# Editing a nanobody against an Lrp/AsnC family regulator

The target is an Lrp/AsnC family transcriptional regulator from an Anaerolineae bacterium.

Target sequence: MAVKAYILVEVAIGRVAQVTQRIRELPNVIAADAVAGPYDVIAVVQAENAEEVGRLVMEKIHTISGVNYTLTCVAVSA

Starting nanobody, numbered sequentially along the chain: QVQLVESGGGLVQAGGSLRLSCAASESLSSFNTMGWFRQAPGPEREFVATIKISAGSTYYRNSVKGRFTISRDNAKNTVYLQMNNMKPEDTAVYYCAANRVPAGLYEGDWDYWGQGTQVTVSS

Folding the sequences together gives this model.
């Protein structure tokens, strides 16, 4: 069963547009938007399990130049 | 109207290889994402592999990672699934799918589907 997660991304000054576009190009990313608020980008991802979400964040998102910090929110049934 | 036509299915011995093709009736660049799903006897189609058409980035179901490769040929408007080291568990009807916006791993999120092609792996 697939898992959906929201990745909240803090980005270095001046890098928000580049980071947003790079995130949109990643596999498993179904949306990414630059936002106003305490974070700079919010991405929506899907993966087979939560461990794979963590791997995507560590291997593909944190490796983008300009990404300072991420917070992963795994979607749950409400 | 969009048409996706799969070909290349058939019978293969365990450990063997097959290559599936999915020919689209329009330029692949009109799609954001294409992919392969499969359905064994039972409830739902499961994702196998996806590719973002512009970026070329790919994602695989864990059980096929390292054995299957999705690729695209924009000049031929075709997406491929190379299936190597096939196992009896890979036996299913394989479906090509496409979407004009980003799509995830759930079959219900995809707008365009092929007719399916049977793949049978004998032991």

All structures and outcomes here are computed predictions, and none has been checked by experiment.

## 1. Y106L

Can leucine stand in for the tyrosine at 106, in the binder's CDR3 loop?

Result: Y106L is computed to be unfavorable, so the starting design remains the incumbent, the best so far. The tyrosine rests against target A2 and Q46 and hydrogen-bonds to the A2 backbone. The variant has no reliable placement on the target, so we cannot say what leucine does instead.

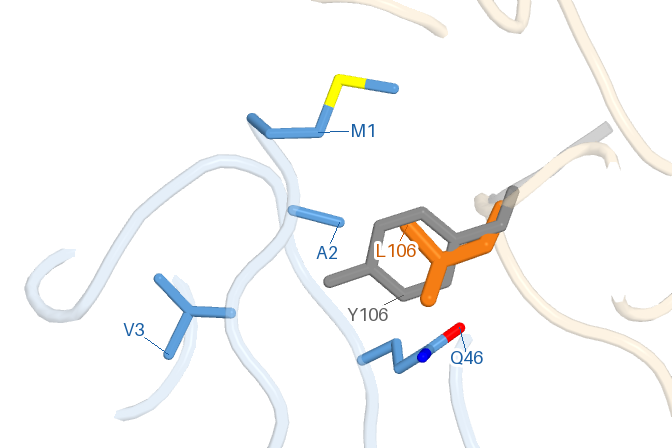
Y106L beside target M1, A2, V3 and Q46, with the old side chain gray, the new one orange and target residues blue. Here and below, any dashes link polar atoms that lie close in one sampled model; some don't hold up in repeat predictions, and the text doesn't count them.

## 2. Y59E

What happens when binder Y59, in CDR2, becomes a negatively charged glutamate?

Result: The edit is computed to be unfavorable and is dropped. The tyrosine lies against target N28 and hydrogen-bonds to target E52 and the E48 backbone. With glutamate, the binding arrangement becomes uncertain, perhaps because this design leans on those bonds.

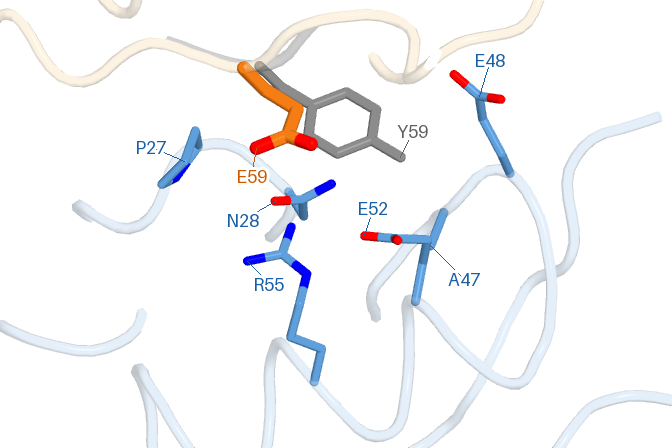
Y59E with target P27, N28, E48 and E52.

## 3. A103W

Would tryptophan make more of CDR3 position 103 than alanine does?

Result: A103W is computed to be strongly unfavorable, and alanine stays. The alanine only grazes target I30, and the variant cannot be placed with confidence. The bulky rings may not fit: a light contact need not mean spare room.

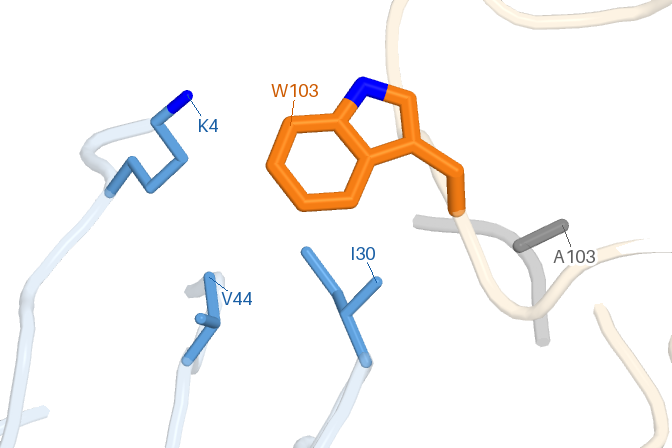
A103W with target K4, I30 and V44.

## 4. A55M

How does a long, flexible methionine fare in place of A55 in CDR2?

Result: This variant is computed to be strongly unfavorable and is set aside. Alanine sits against E25 in a target helix, whereas methionine yields no dependable model of the complex. A short side chain plausibly lets the loop approach the helix closely.

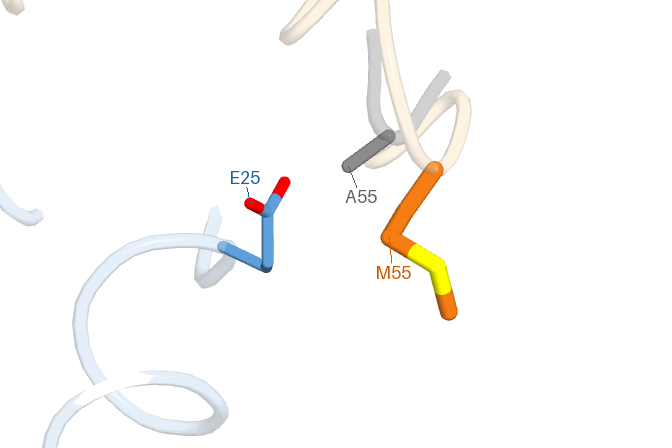
A55M beside target E25.

## 5. F31I

Does it matter if CDR1 trades the ring of F31 for a branched isoleucine?

Result: F31I is computed to be neutral, and the incumbent stands. Neither residue keeps a lasting contact with the target, which probably explains the indifference.

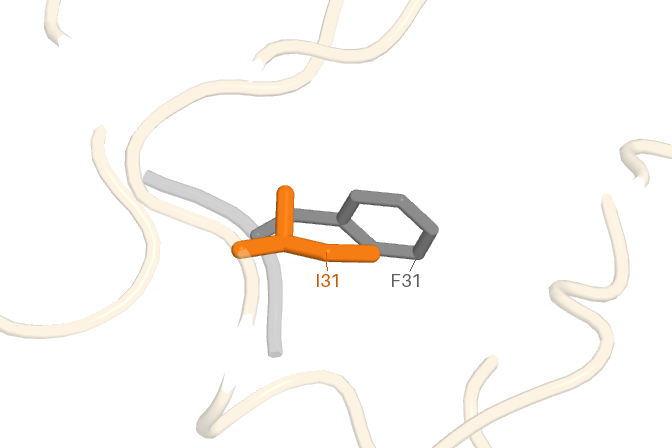
F31I, with no target residue near enough to draw.

## 6. T58L

What about replacing polar T58 in CDR2 with hydrophobic leucine?

Result: The exchange is computed to be neutral and is not kept. Both residues merely brush target P27, so the extra hydrocarbon appears to find nothing more to cover.

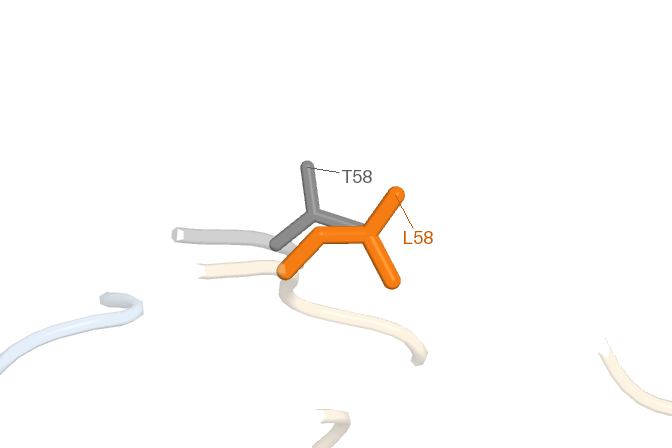
T58L, with no target residue within drawing range.

## 7. Y106G

Suppose glycine replaces binder Y106, removing the side chain altogether. What follows?

Result: Y106G is computed to be neutral, and tyrosine stays. The contacts with target A2 disappear, leaving a glancing touch on target Q46. Tyrosine apparently brings little net benefit here, although the contacts do not explain why glycine is tolerated when leucine is not.

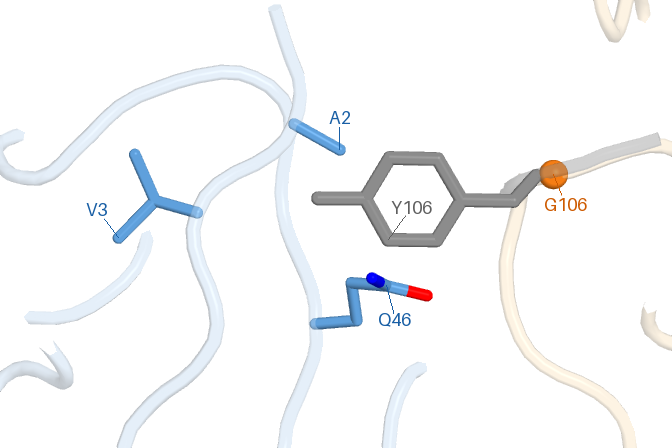
Y106G with target A2, V3 and Q46.

## 8. Y106F

And if binder Y106 loses only its hydroxyl, becoming phenylalanine?

Result: Y106F is computed to be favorable, and this variant becomes the incumbent. The ring still lies against target A2 and Q46, without the hydrogen bond to the A2 backbone. Elsewhere, target E48 gains contact with binder L105 and loses its salt bridge to binder R61. A less polar ring may settle better here, since burying a hydroxyl means stripping away its water.

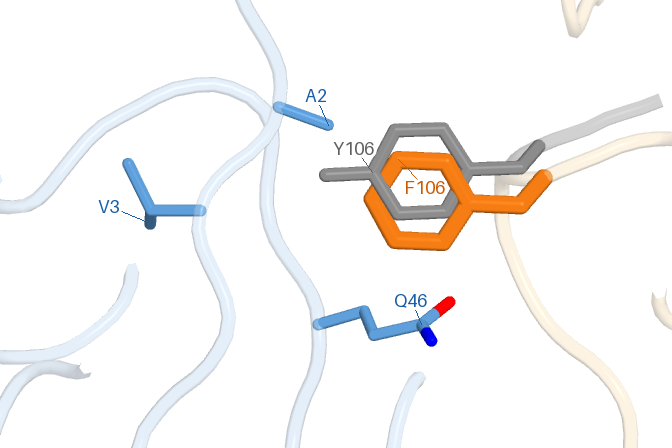
Y106F with target A2, V3 and Q46.

## 9. S57G

With F106 in place, what comes of trimming S57 in CDR2 to glycine?

Result: The edit is computed to be unfavorable, so serine is retained. Serine hydrogen-bonds to the backbone of target E25 and nestles against target P27, while glycine only skims P27. Losing this small anchor, perhaps with added loop flexibility, is the likely cost.

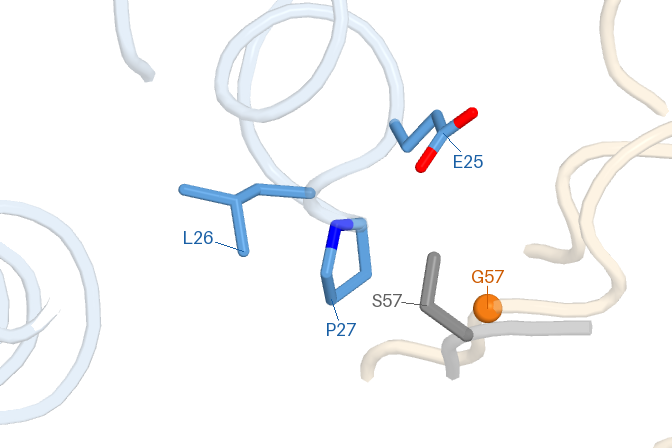
S57G with target E25, L26 and P27.

## 10. G104A

What does one added methyl group do when G104 in CDR3 becomes alanine?

Result: G104A is computed to be favorable and joins Y106F in the incumbent. Glycine scarcely reaches target I30 and Q46, whereas alanine makes proper contact with Q46. Binder D109 also gains a hydrogen bond to that glutamine, while binder Y59 loses its bond to the target E48 backbone. The methyl may both fill a small gap and steady the loop.

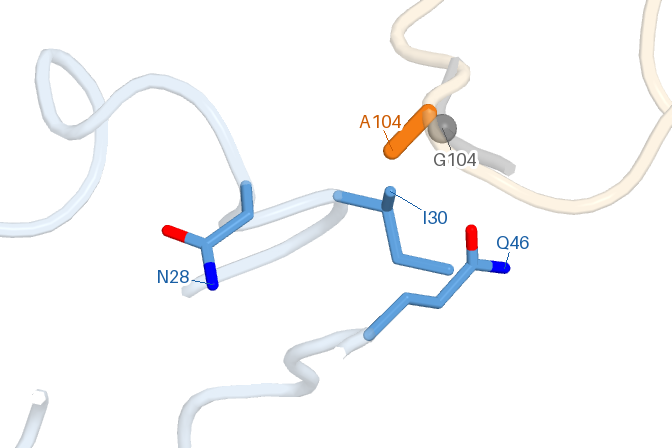
G104A with target N28, I30 and Q46.

## 11. F106H

Can histidine, a smaller and more polar ring, do the job of binder F106?

Result: This variant is computed to be unfavorable and is discarded. In the incumbent, phenylalanine covers target A2, V3 and Q46. Histidine gives up that packing and shows only a hydrogen bond from its backbone to Q46, suggesting that the patch prefers a nonpolar ring.

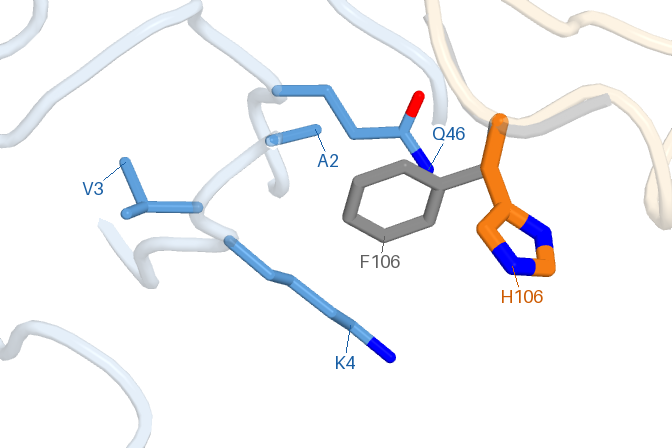
F106H with target A2, V3, K4 and Q46.

## 12. F106G

How does glycine at binder position 106 fare now, replacing phenylalanine in a loop that carries A104?

Result: F106G is computed to be strongly unfavorable, and phenylalanine stays. Packing against target A2, V3 and Q46 dwindles to a faint touch on Q46. Binder L105 loses contact with target E48, and binder D109 loses its bond to target Q46. Binder F47, Y59 and R61 regain contacts with target E48, evidently without compensating.

Compare variant 7, where glycine is neutral against tyrosine. The improved loop seems to depend on its ring and so has more to lose.

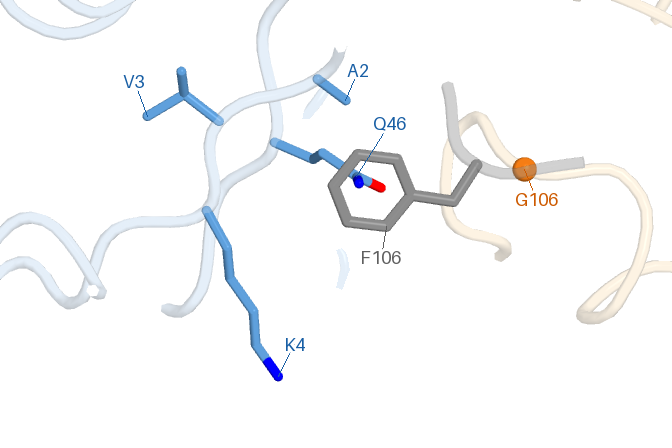
F106G with target A2, V3, K4 and Q46.

## 13. Y59E

What does glutamate do in place of binder Y59 once CDR3 carries A104 and F106?

Result: Here Y59E is computed to be neutral, and it is not adopted. Glutamate preserves contact with target P27 and N28 and trades the hydrogen bond to target E52 for a salt bridge with target K60. Binder K52 loses its bond to the target L26 backbone, and binder S57 its packing against P27.

Gains and losses may cancel. The contrast with variant 2 suggests that the edited CDR3 makes this tyrosine more dispensable.

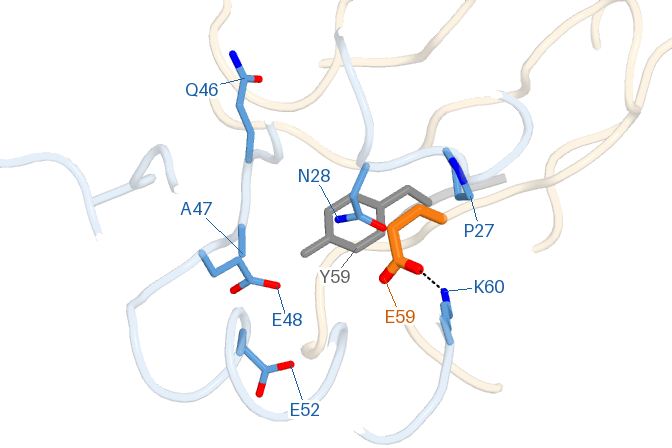
Y59E with target P27, N28, E52 and K60.

## 14. Y59P

Would a rigid proline suit the position held by binder Y59?

Result: Y59P is computed to be strongly unfavorable, leaving the incumbent unchanged. Tyrosine contacts target P27, N28 and E52, but with proline no trustworthy arrangement emerges. Proline restricts the backbone and lacks an amide hydrogen, so it may distort the strand leading out of CDR2.

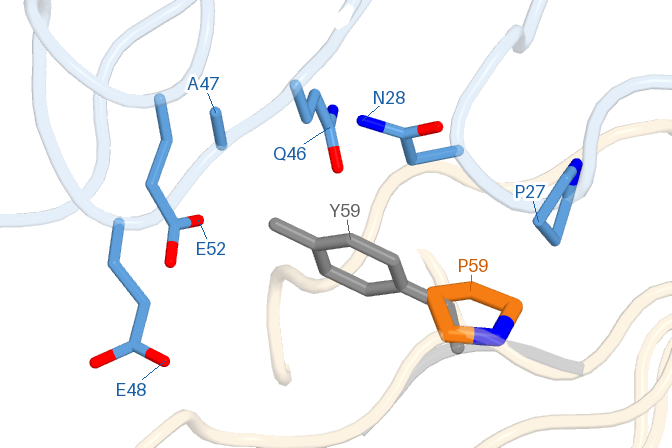
Y59P laid onto the earlier design's pose, with target P27, N28, E48 and E52.

## 15. Y59L

What if binder Y59 becomes leucine, whose side chain cannot hydrogen-bond?

Result: The edit is computed to be favorable and enters the incumbent. Leucine keeps the packing against target P27 and N28 and gives up the bond to target E52, while binder framework residue N62 gains a hydrogen bond to target E48. A compact hydrophobic side chain may cover the target's proline well enough while letting neighbors settle.

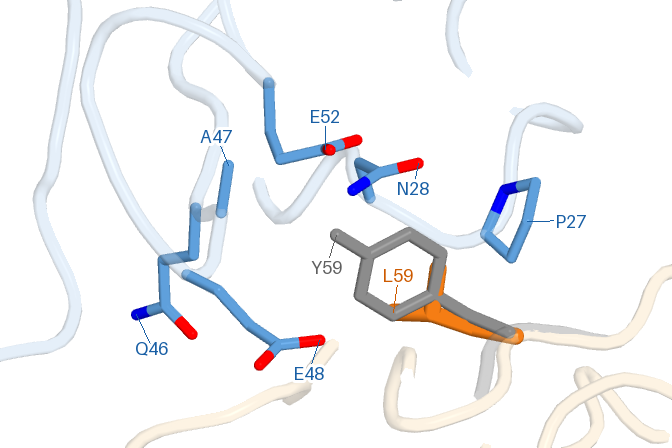
Y59L with target P27, N28, E48 and E52.

## 16. P102R

How does CDR3 respond when P102 becomes a long, positively charged arginine?

Result: P102R is computed to be strongly unfavorable, and proline is kept. Proline rests on target I30, and the variant's position on the target is unresolved. Arginine probably suits that nonpolar spot poorly, and the loop may also miss proline's stiffness.

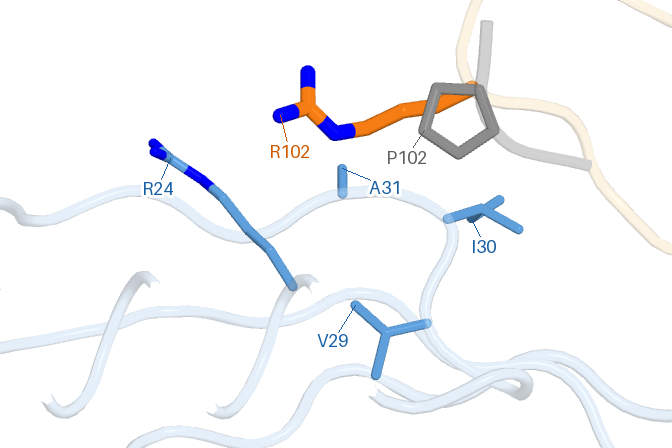
P102R laid onto the earlier design's pose, with target R24, V29, I30 and A31.

## The resulting design

The best design carries Y59L, G104A and Y106F. It is computed to be strongly favorable relative to the start, and its interface is predicted with confidence.

Final sequence: QVQLVESGGGLVQAGGSLRLSCAASESLSSFNTMGWFRQAPGPEREFVATIKISAGSTLYRNSVKGRFTISRDNAKNTVYLQMNNMKPEDTAVYYCAANRVPAALFEGDWDYWGQGTQVTVSS

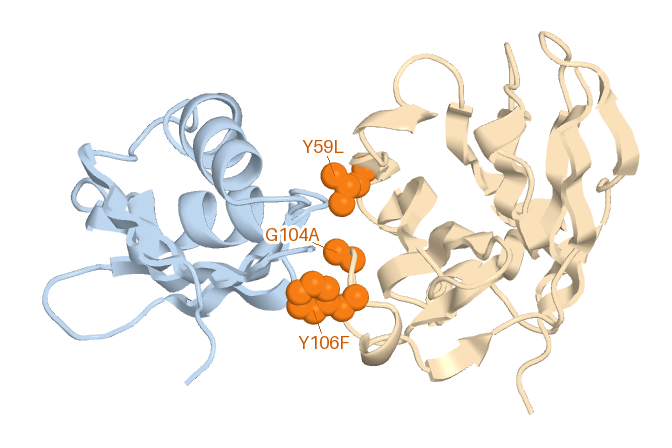
The whole final complex, with the target pale blue, the binder pale orange and the side chains from Y59L, G104A and Y106F as orange spheres.

## What does this target want from a binder?

The predictions favor a CDR3 gathered around target Q46. Binder A104, L105 and F106 all lie against it, and D109 and the backbones of L105 and F106 hydrogen-bond to it. Among the residues tried, position 104 does best with alanine and position 106 with a nonpolar aromatic ring, which also covers target A2, V3 and K4. Proline suits binder position 102, against target I30.

In CDR2, the models favor small residues at 55 and 57, with serine bonding to the target E25 backbone, and leucine at 59 against target P27 and N28. Binder K52 bonds to the backbone of target R24, L26 and V29, and binder N62 to target E48 and E52, though no variant tests either position.

The predictions argue against bulk at binder positions 55 and 103, proline at 59, arginine at 102, glycine at 57, and trading F106 for histidine or glycine. They also favor judging each edit in its current setting, since the same residue can be tolerated in one design and costly in another.